# Mutations in a minibinder against ribonuclease VapC9

Target, ribonuclease VapC9 from Archaeoglobus fulgidus: MEADRGRNNKVRCAVVDTNVLMYVYLNKADVVGQLREFGFSRFLITASVKRELEKLEMSLRGKEKVAARFALKLLEHFEVVETESEGDPSLIEAAEKYGCILITNDKELKRKAKQRGIPVGYLKEDKRVFVELLD

Starting binder: NSDFKMIRDILEVFKGEAQELYDELKDLGDKEADRIYKDFNKRHADFIKKAEALEAKGDEAAAKANRKLRIDAIQVQAKALDVLLDIIEKQ

Here is the predicted structure of the unmutated complex.
Amino acid sequence: MEADRGRNNKVRCAVVDTNVLMYVYLNKADVVGQLREFGFSRFLITASVKRELEKLEMSLRGKEKVAARFALKLLEHFEVVETESEGDPSLIEAAEKYGCILITNDKELKRKAKQRGIPVGYLKEDKRVFVELLD
Amino acid sequence: NSDFKMIRDILEVFKGEAQELYDELKDLGDKEADRIYKDFNKRHADFIKKAEALEAKGDEAAAKANRKLRIDAIQVQAKALDVLLDIIEKQ
């Protein structure tokens, strides 16, 4: 980790996959609160993935629709950043650009993030936040 | 956008969803749905009152209590919504 004390007065940040935020409702998990306990207090989402969730919410029904609405409301507390890429690649792009951990349960996305040296976290049993690369 | 305000936003989503679900159920005479919705609204008011009190205090102890209140609200109110959804699916 290349922290420069004079330039790194910023707080630790996390880019959170919206599928993880949906578990707030689906699994009654306070994902954001758990991340704050790990020391992450700055939360990011890409404009691309937020737009995808907005479109998905309109077509969902039942518990999944409620979960998407919760995730969207939580995202009002997130910084929305622009990226060159769209979809899942945009999450990796943002995590790399801003030096954030990436929170996702998607195995392929975790693998790609690790290949680029991006620290990752995920929900174990879809409820408990687990962080793999803290420093 | 403070952490103190997140619980209020969560509670308002719960309330909107509960109202939509109950609107589908209210004319069916389902006494369980009536009881759940009544209890839900009572708990909503209690959670909002507590959240506002903690936000007004705003210190570190209040922030910690707010996070605990949020966990409780998610667990209690989402379960009530799940029951209302299950009742609808049985219609």
């Amino acid at each position: 980790m290349e922290a420069d004390r004079g330039r790194n007065n910023k707080v630790r940040c996390a880019v959170v996959d919206t599928n993880v935020l949906m578990y707030v409702y689906l699994n009654k998990a306070d994902v954001v609160g758990q991340l704050r306990e790990f020391g992450f207090s700055r939360f990011l989402i890409t404009a691309s993935v937020k737009r995808e969730l907005e479109k998905l919410e309109m077509s969902l029904r039942g518990k999944e629709k409620v979960a998407a609405r919760f995730a969207l409301k939580l995202l009002e507390h997130f910084e929305v950043v622009e990226t060159e890429s769209e979809g899942d690649p945009s999450l990796i792009e943002a995590a790399e650009k801003y030096g954030c951990i990436l929170i996702t349960n998607d195995k392929e996305l975790k693998r790609k993030a690790k290949q680029r040296g991006i620290p990752v976290g995920y929900l174990k049993e879809d409820k408990r936040v687990f962080v793999e690369l803290l420093d | 956008n403070s952490d103190f305000k997140m619980i209020r936003d969560i509670l308002e989503v719960f309330k909107g969803e509960a109202q939509e679900l109950y609107d589908e159920l209210k004319d069916l005479g389902d006494k369980e749905a009536d009881r759940i919705y009544k209890d839900f609204n009572k708990r909503h008011a209690d959670f909002i009152k507590k959240a506002e009190a903690l936000e007004a205090k705003g210190d570190e102890a209040a922030a910690k209590a707010n996070r605990k209140l949020r966990i409780d609200a998610i667990q209690v109110q989402a379960k009530a919504l799940d029951v209302l959804l299950d009742i609808i699916e049985k219609q």

All structures and binding effects here are computed predictions that only experiments could confirm.

## Step 1: N1→H and E20→I

What happens if the binder takes N1→H at its tip and E20→I in helix 1?

Result: Predicted binding is essentially unchanged, so the starting binder remains the parent sequence. Position 1 has no stable target contact with either residue. Binder E20 forms a salt bridge with target R69, which the uncharged isoleucine only grazes. That bridge may be dispensable, although new polar contacts from binder S2 and R67 could mask its loss.

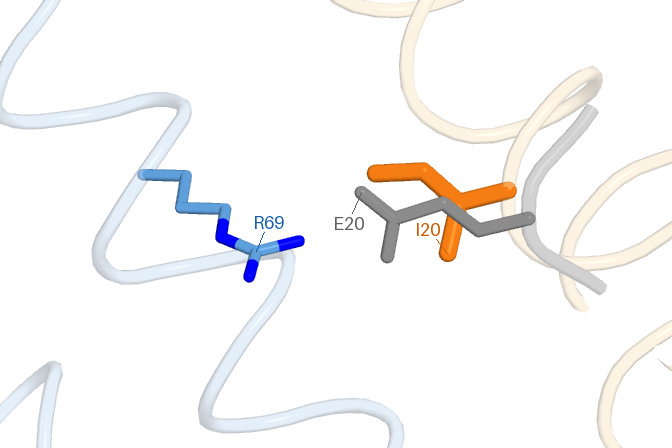
E20→I beside target R69, with the old side chain gray, the new one orange and the target's residues blue. These views use one predicted model apiece and draw its polar contacts as dashes; some don't hold up in repeat predictions, and the text doesn't count them.

## Step 2: A78→Q and L81→Y

How does the binder respond to two larger side chains in helix 3, A78→Q and L81→Y?

Result: It is predicted to bind far worse, and both mutations are dropped. The glutamine keeps alanine's contacts with target Y25 and K28 and adds hydrogen bonds to both, while the tyrosine reaches target V66 as well as Y25. However, the binder shifts, and its I10 leaves target F70. The added bulk probably disturbs the wider fit.

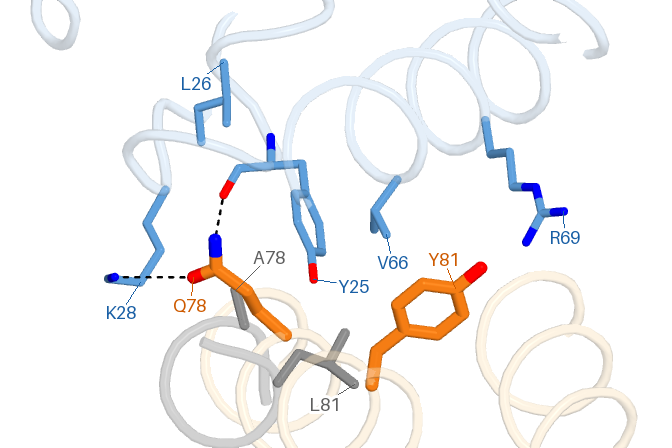
A78→Q and L81→Y with target Y25, K28 and V66.

## Step 3: I71→Y and A78→E

What about a ring and a negative charge in helix 3, through I71→Y and A78→E?

Result: Predicted binding is greatly reduced, and the parent sequence stays. Binder I71 rests against target D30, which the tyrosine hardly touches. The glutamate still meets target Y25 and K28, but forms no salt bridge with the lysine. Both larger replacements for binder A78 accompany large losses, suggesting a tight space, though neither is tested alone.

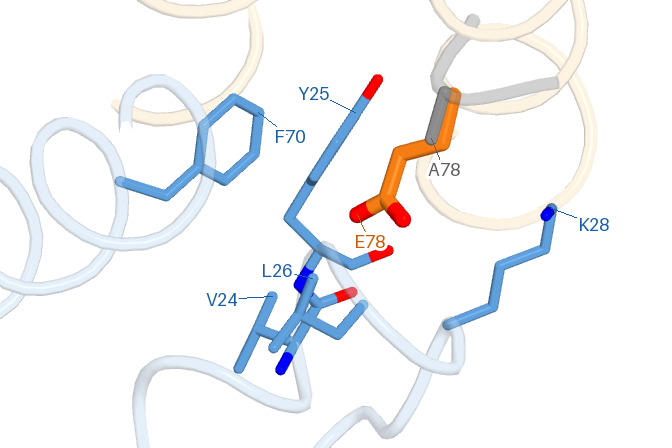
A78→E among target V24, Y25, K28 and F70.

## Step 4: K5→A and V13→F

Suppose helix 1 loses bulk with K5→A and gains it with V13→F. What would you expect?

Result: The pair is predicted to strengthen binding greatly, and both mutations enter the parent sequence. Position 5 only brushes target H77 before and after. At position 13, valine contacts target F70 and K73, whereas phenylalanine also covers V66 and R69. The ring is the likelier source of the gain, since it can bury nonpolar surface, including the carbon stems of arginine and lysine, but the two effects are not separated.

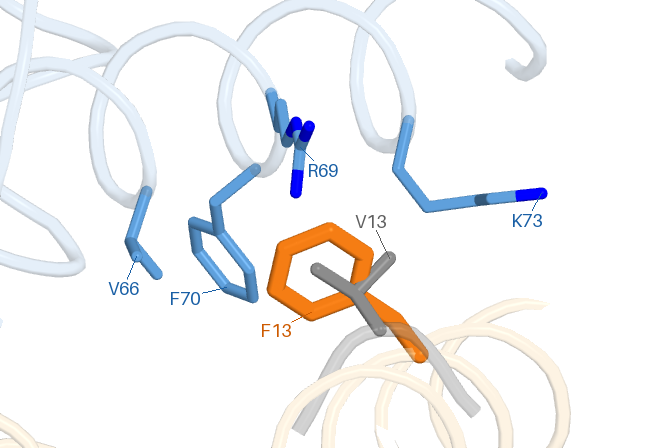
V13→F with target V66, R69, F70 and K73.

## Step 5: I10→M and F13→K

How do two long, flexible side chains, I10→M and F13→K, fare in helix 1?

Result: By the model, this variant is far less likely to bind, and it is set aside. Methionine keeps isoleucine's contact with target F70 but loses L74. Lysine gains a salt bridge with target E76 while giving up V66 and R69. One charge pair apparently cannot repay the lost hydrophobic packing.

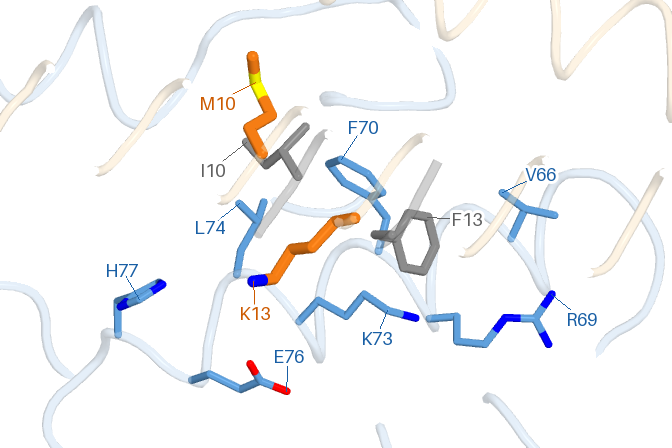
I10→M and F13→K with target V66, R69, F70, L74 and E76.

## Step 6: S2→P and I71→A

What follows from S2→P at the start of helix 1 and I71→A in helix 3?

Result: Predicted binding is slightly improved, and both mutations are carried forward. Position 2 trades a glancing contact with target H77 for one with R36, and alanine largely withdraws from target D30. These contacts do not explain the gain. Proline often suits a helix's first turn and alanine favors helices, so the binder's own fold may benefit.

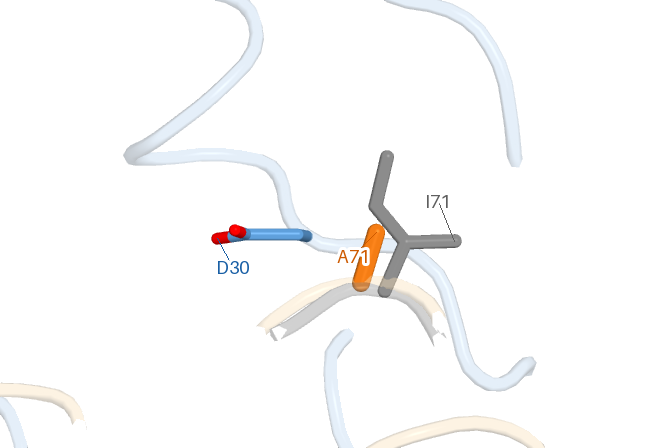
I71→A beside target D30.

## Step 7: D3→E and Q75→V

What is the effect of a longer acid in helix 1, D3→E, with the nonpolar Q75→V in helix 3?

Result: The pair is predicted to be harmless, without any gain, and is not kept. Either acid at position 3 forms a salt bridge with target R36. Binder Q75 lies against target K28 and hydrogen-bonds to its backbone, while valine only skims it, so that bond seems to contribute little.

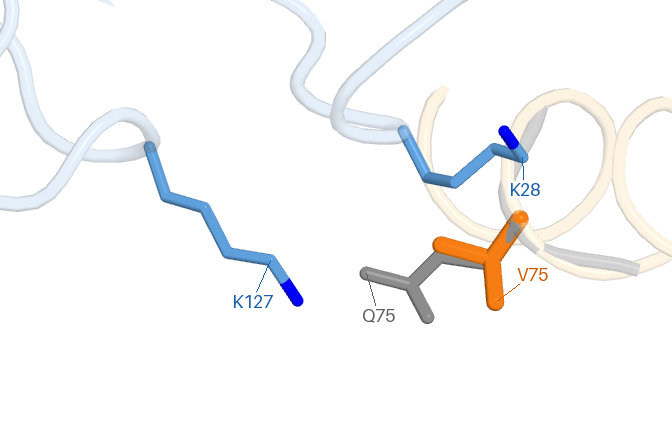
Q75→V with target K28 and K127.

## Step 8: Q75→V and L81→V

What if helix 3 takes two valines, Q75→V and L81→V?

Result: Predicted binding stays about level, and the parent sequence stands. Position 75 again loosens its hold on target K28. Binder L81 leans on target Y25, whereas the shorter valine just grazes Y25 and V66. Position 81 therefore appears to tolerate a smaller hydrophobic residue.

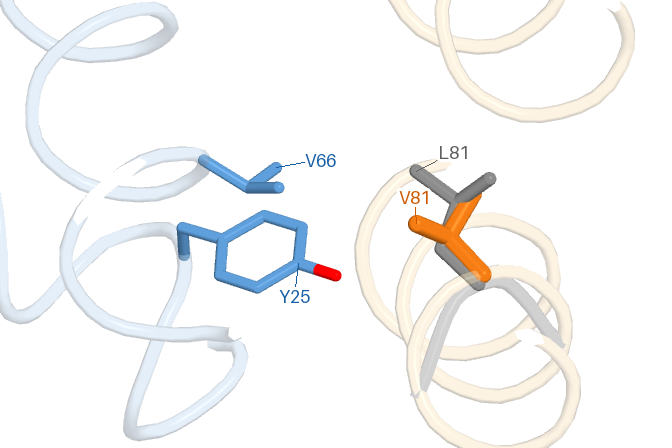
L81→V with target Y25 and V66.

## Step 9: G58→N and Q75→V

Does anything change when Q75→V comes with G58→N in a binder loop?

Result: The variant is predicted to bind about as well as the parent sequence, which is retained. Neither residue at position 58 engages the target steadily. The valine now sits against target K28, though its side chain cannot supply glutamine's hydrogen bond. Across three pairings, Q75→V looks roughly neutral.

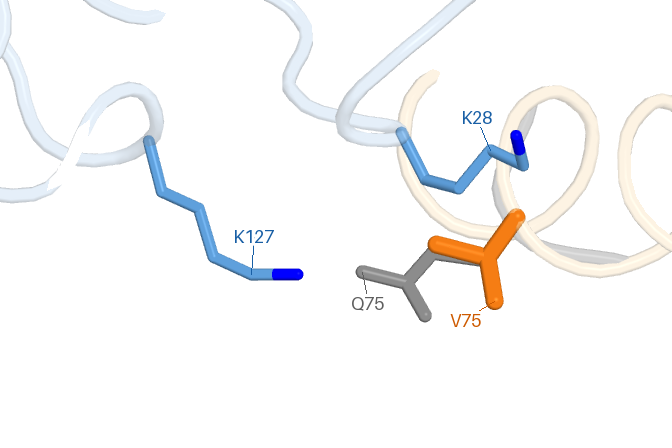
Q75→V near target K28 and K127.

## Step 10: A5→Q and D82→V

What comes of adding a polar group to helix 1 with A5→Q and removing a charge from helix 3 with D82→V?

Result: The mutations are predicted to weaken binding and are discarded. Binder D82 hydrogen-bonds to target Y25, forms a salt bridge with K28 and lies against K63. Valine retains only a faint touch on Y25. Losing this network probably outweighs the closer contact that the new glutamine makes with target H77.

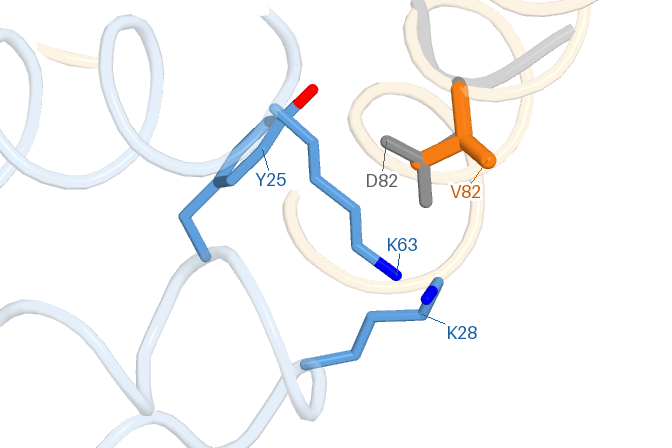
D82→V with target Y25, K28 and K63.

## Step 11: R70→Q and Q75→V

How does helix 3 fare with R70→Q alongside Q75→V?

Result: This design is predicted to bind slightly better and becomes the parent sequence. At position 70, a salt bridge with target D30 gives way to a hydrogen bond, with packing preserved. The valine rests on target K28. Elsewhere, binder R67 no longer sits close to the like charge of target R36, which gains contacts with binder P2 and M6. Given the neutral history of Q75→V, the glutamine may be what helps, but it is not tested alone.

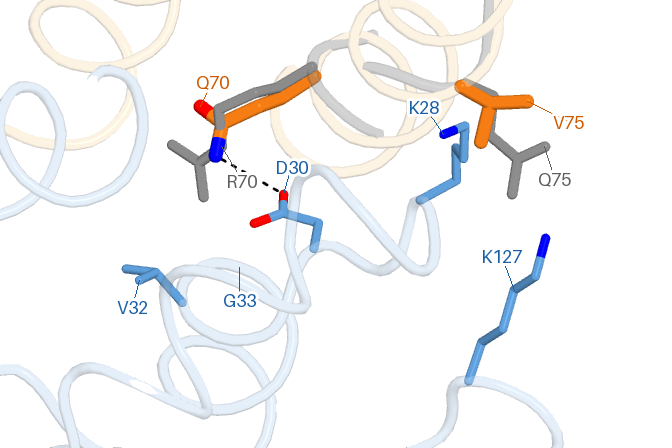
R70→Q and Q75→V with target K28, D30, V32 and G33.

## Step 12: F13→Y and I74→Y

What do you expect from tyrosines in helices 1 and 3, F13→Y and I74→Y?

Result: Predicted binding is sharply reduced, so neither is adopted. Binder Y13 gains a hydrogen bond to the backbone of target F70 but loses V66. Binder Y74 meets the same target residues as isoleucine: V24, K28, D30 and F70. Meanwhile, binder F14 loses target Y25. A partly buried hydroxyl or crowding by the larger side chains could be responsible, and the contacts do not settle which.

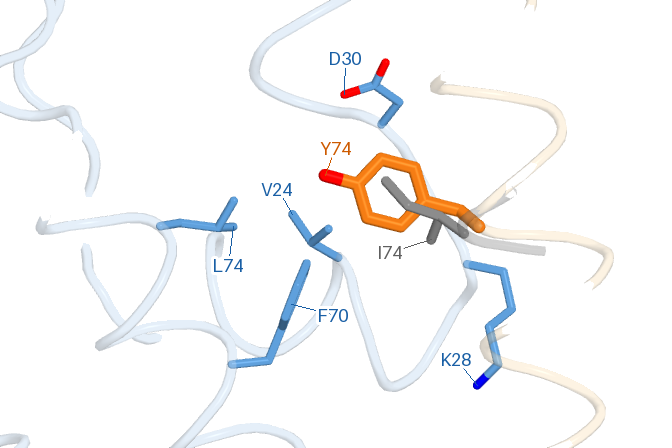
I74→Y among target V24, K28, D30 and F70.

## Step 13: D3→Y and Q70→N

What happens when D3→Y swaps an acid for a ring in helix 1 and Q70→N shortens an amide in helix 3?

Result: The combination is predicted to be harmful, and the parent sequence holds. Tyrosine lies against target G33 and R36 but cannot form aspartate's salt bridge with R36. Asparagine keeps the hydrogen bond to target D30 without glutamine's packing. Either loss could account for the decline.

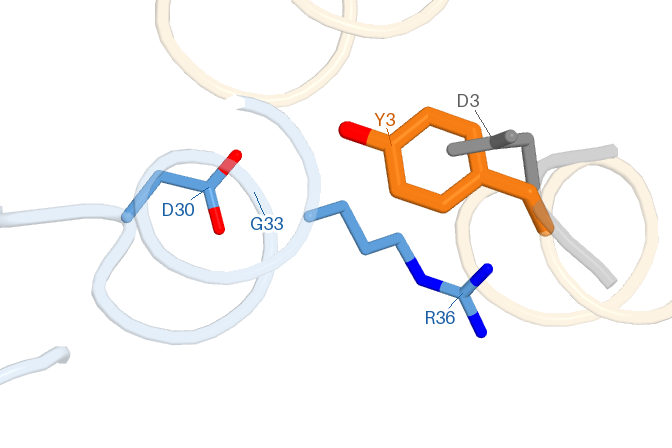
D3→Y with target D30, G33 and R36.

## Step 14: M6→L and Q77→E

How about M6→L in helix 1 together with Q77→E in helix 3?

Result: Predicted binding hardly moves, and neither mutation is kept. Leucine reaches target V32, R36 and H77 just as methionine does, suggesting that similar size and hydrophobicity suffice. Binder position 77 makes no lasting target contact as either an amide or an acid.

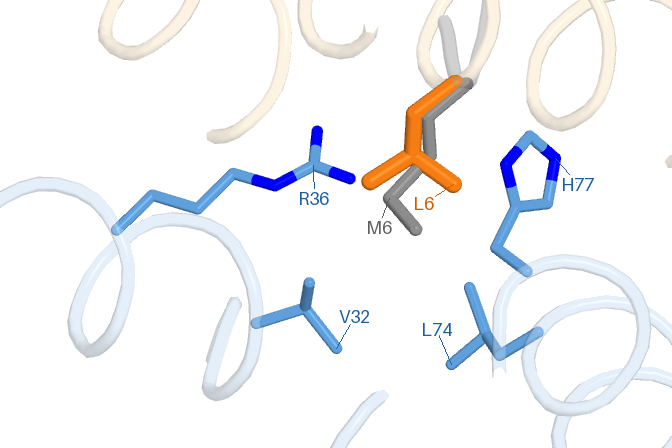
M6→L with target V32, R36, L74 and H77.

## Step 15: D3→E and K79→N

Where does D3→E in helix 1 lead when paired with K79→N in helix 3?

Result: The model finds binding about equally likely, so the parent sequence remains. Glutamate still touches target R36, although the salt bridge is absent this time, hinting that the bridge itself is not essential. Position 79 only brushes target K28 with either side chain.

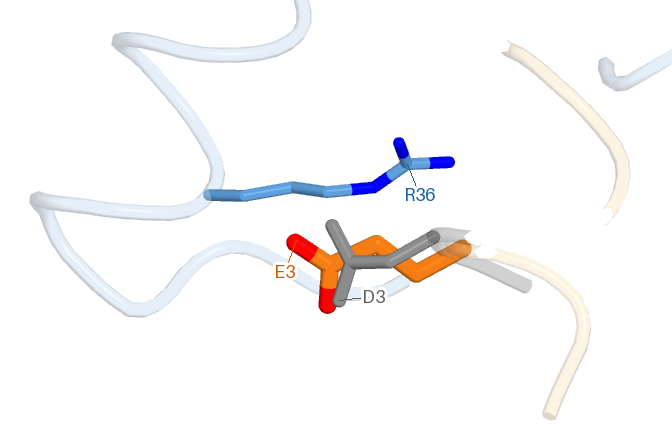
D3→E beside target R36.

## Step 16: M6→L and I10→L

What do two leucines a turn apart in helix 1, M6→L and I10→L, do?

Result: Predicted binding is about unchanged, and the mutations are not carried forward. Binder L6 keeps methionine's partners and adds target L74. Binder L10 contacts target F70 and L74, as isoleucine does. This patch seems to accept modest changes in shape so long as it stays covered.

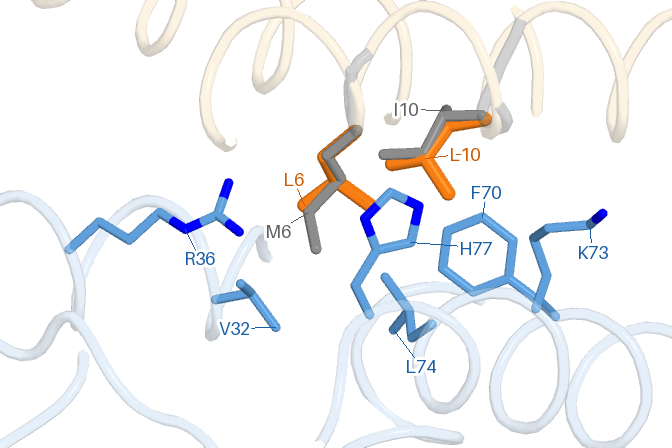
M6→L and I10→L with target V32, R36, F70, L74 and H77.

## What VapC9 wants from a binder

The best design is the one from step 11, carrying S2→P, K5→A, V13→F, R70→Q, I71→A and Q75→V. It is predicted to bind far better than the starting binder, with a confidently modelled interface.

Final sequence: NPDFAMIRDILEFFKGEAQELYDELKDLGDKEADRIYKDFNKRHADFIKKAEALEAKGDEAAAKANRKLQADAIVVQAKALDVLLDIIEKQ

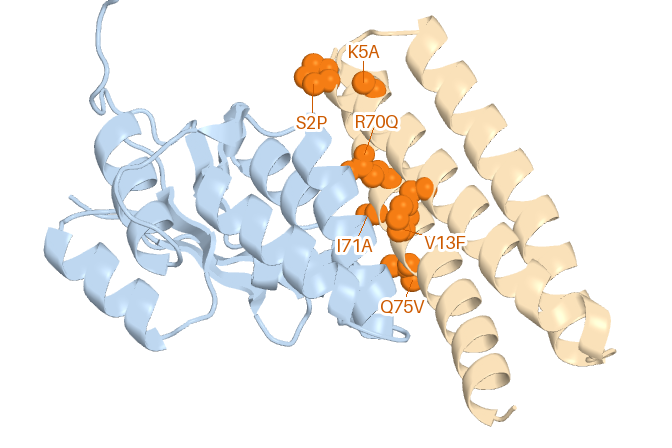
The final complex, with the target pale blue, the binder pale orange and side chains that differ from the start as orange spheres.

In binder helix 1, the predictions favor a hydrophobic face centered on target F70. Phenylalanine at position 13, part of the largest gain, spans target V66, R69, F70 and K73, while binder F14 covers target Y25 and F70. Isoleucine or leucine suits position 10, and methionine or leucine suits position 6.

In helix 3, they favor isoleucine at 74, a small alanine at 78 against target Y25 and K28, and leucine or valine at 81. The favored polar residues are aspartate at 82, linking target Y25 and K28, glutamine at 70 beside target D30 and, back in helix 1, an acid at 3 near target R36. Binder positions 20 and 75 appear more forgiving.

The predictions argue against bulkier residues at 78, lysine or tyrosine at 13, tyrosine at 3, 74 or 81, and valine at 82, though each warning rests on paired mutations. Several of the poorest variants gain a hydrogen bond or salt bridge, so on this surface the models seem to reward a close hydrophobic fit more than an extra polar contact.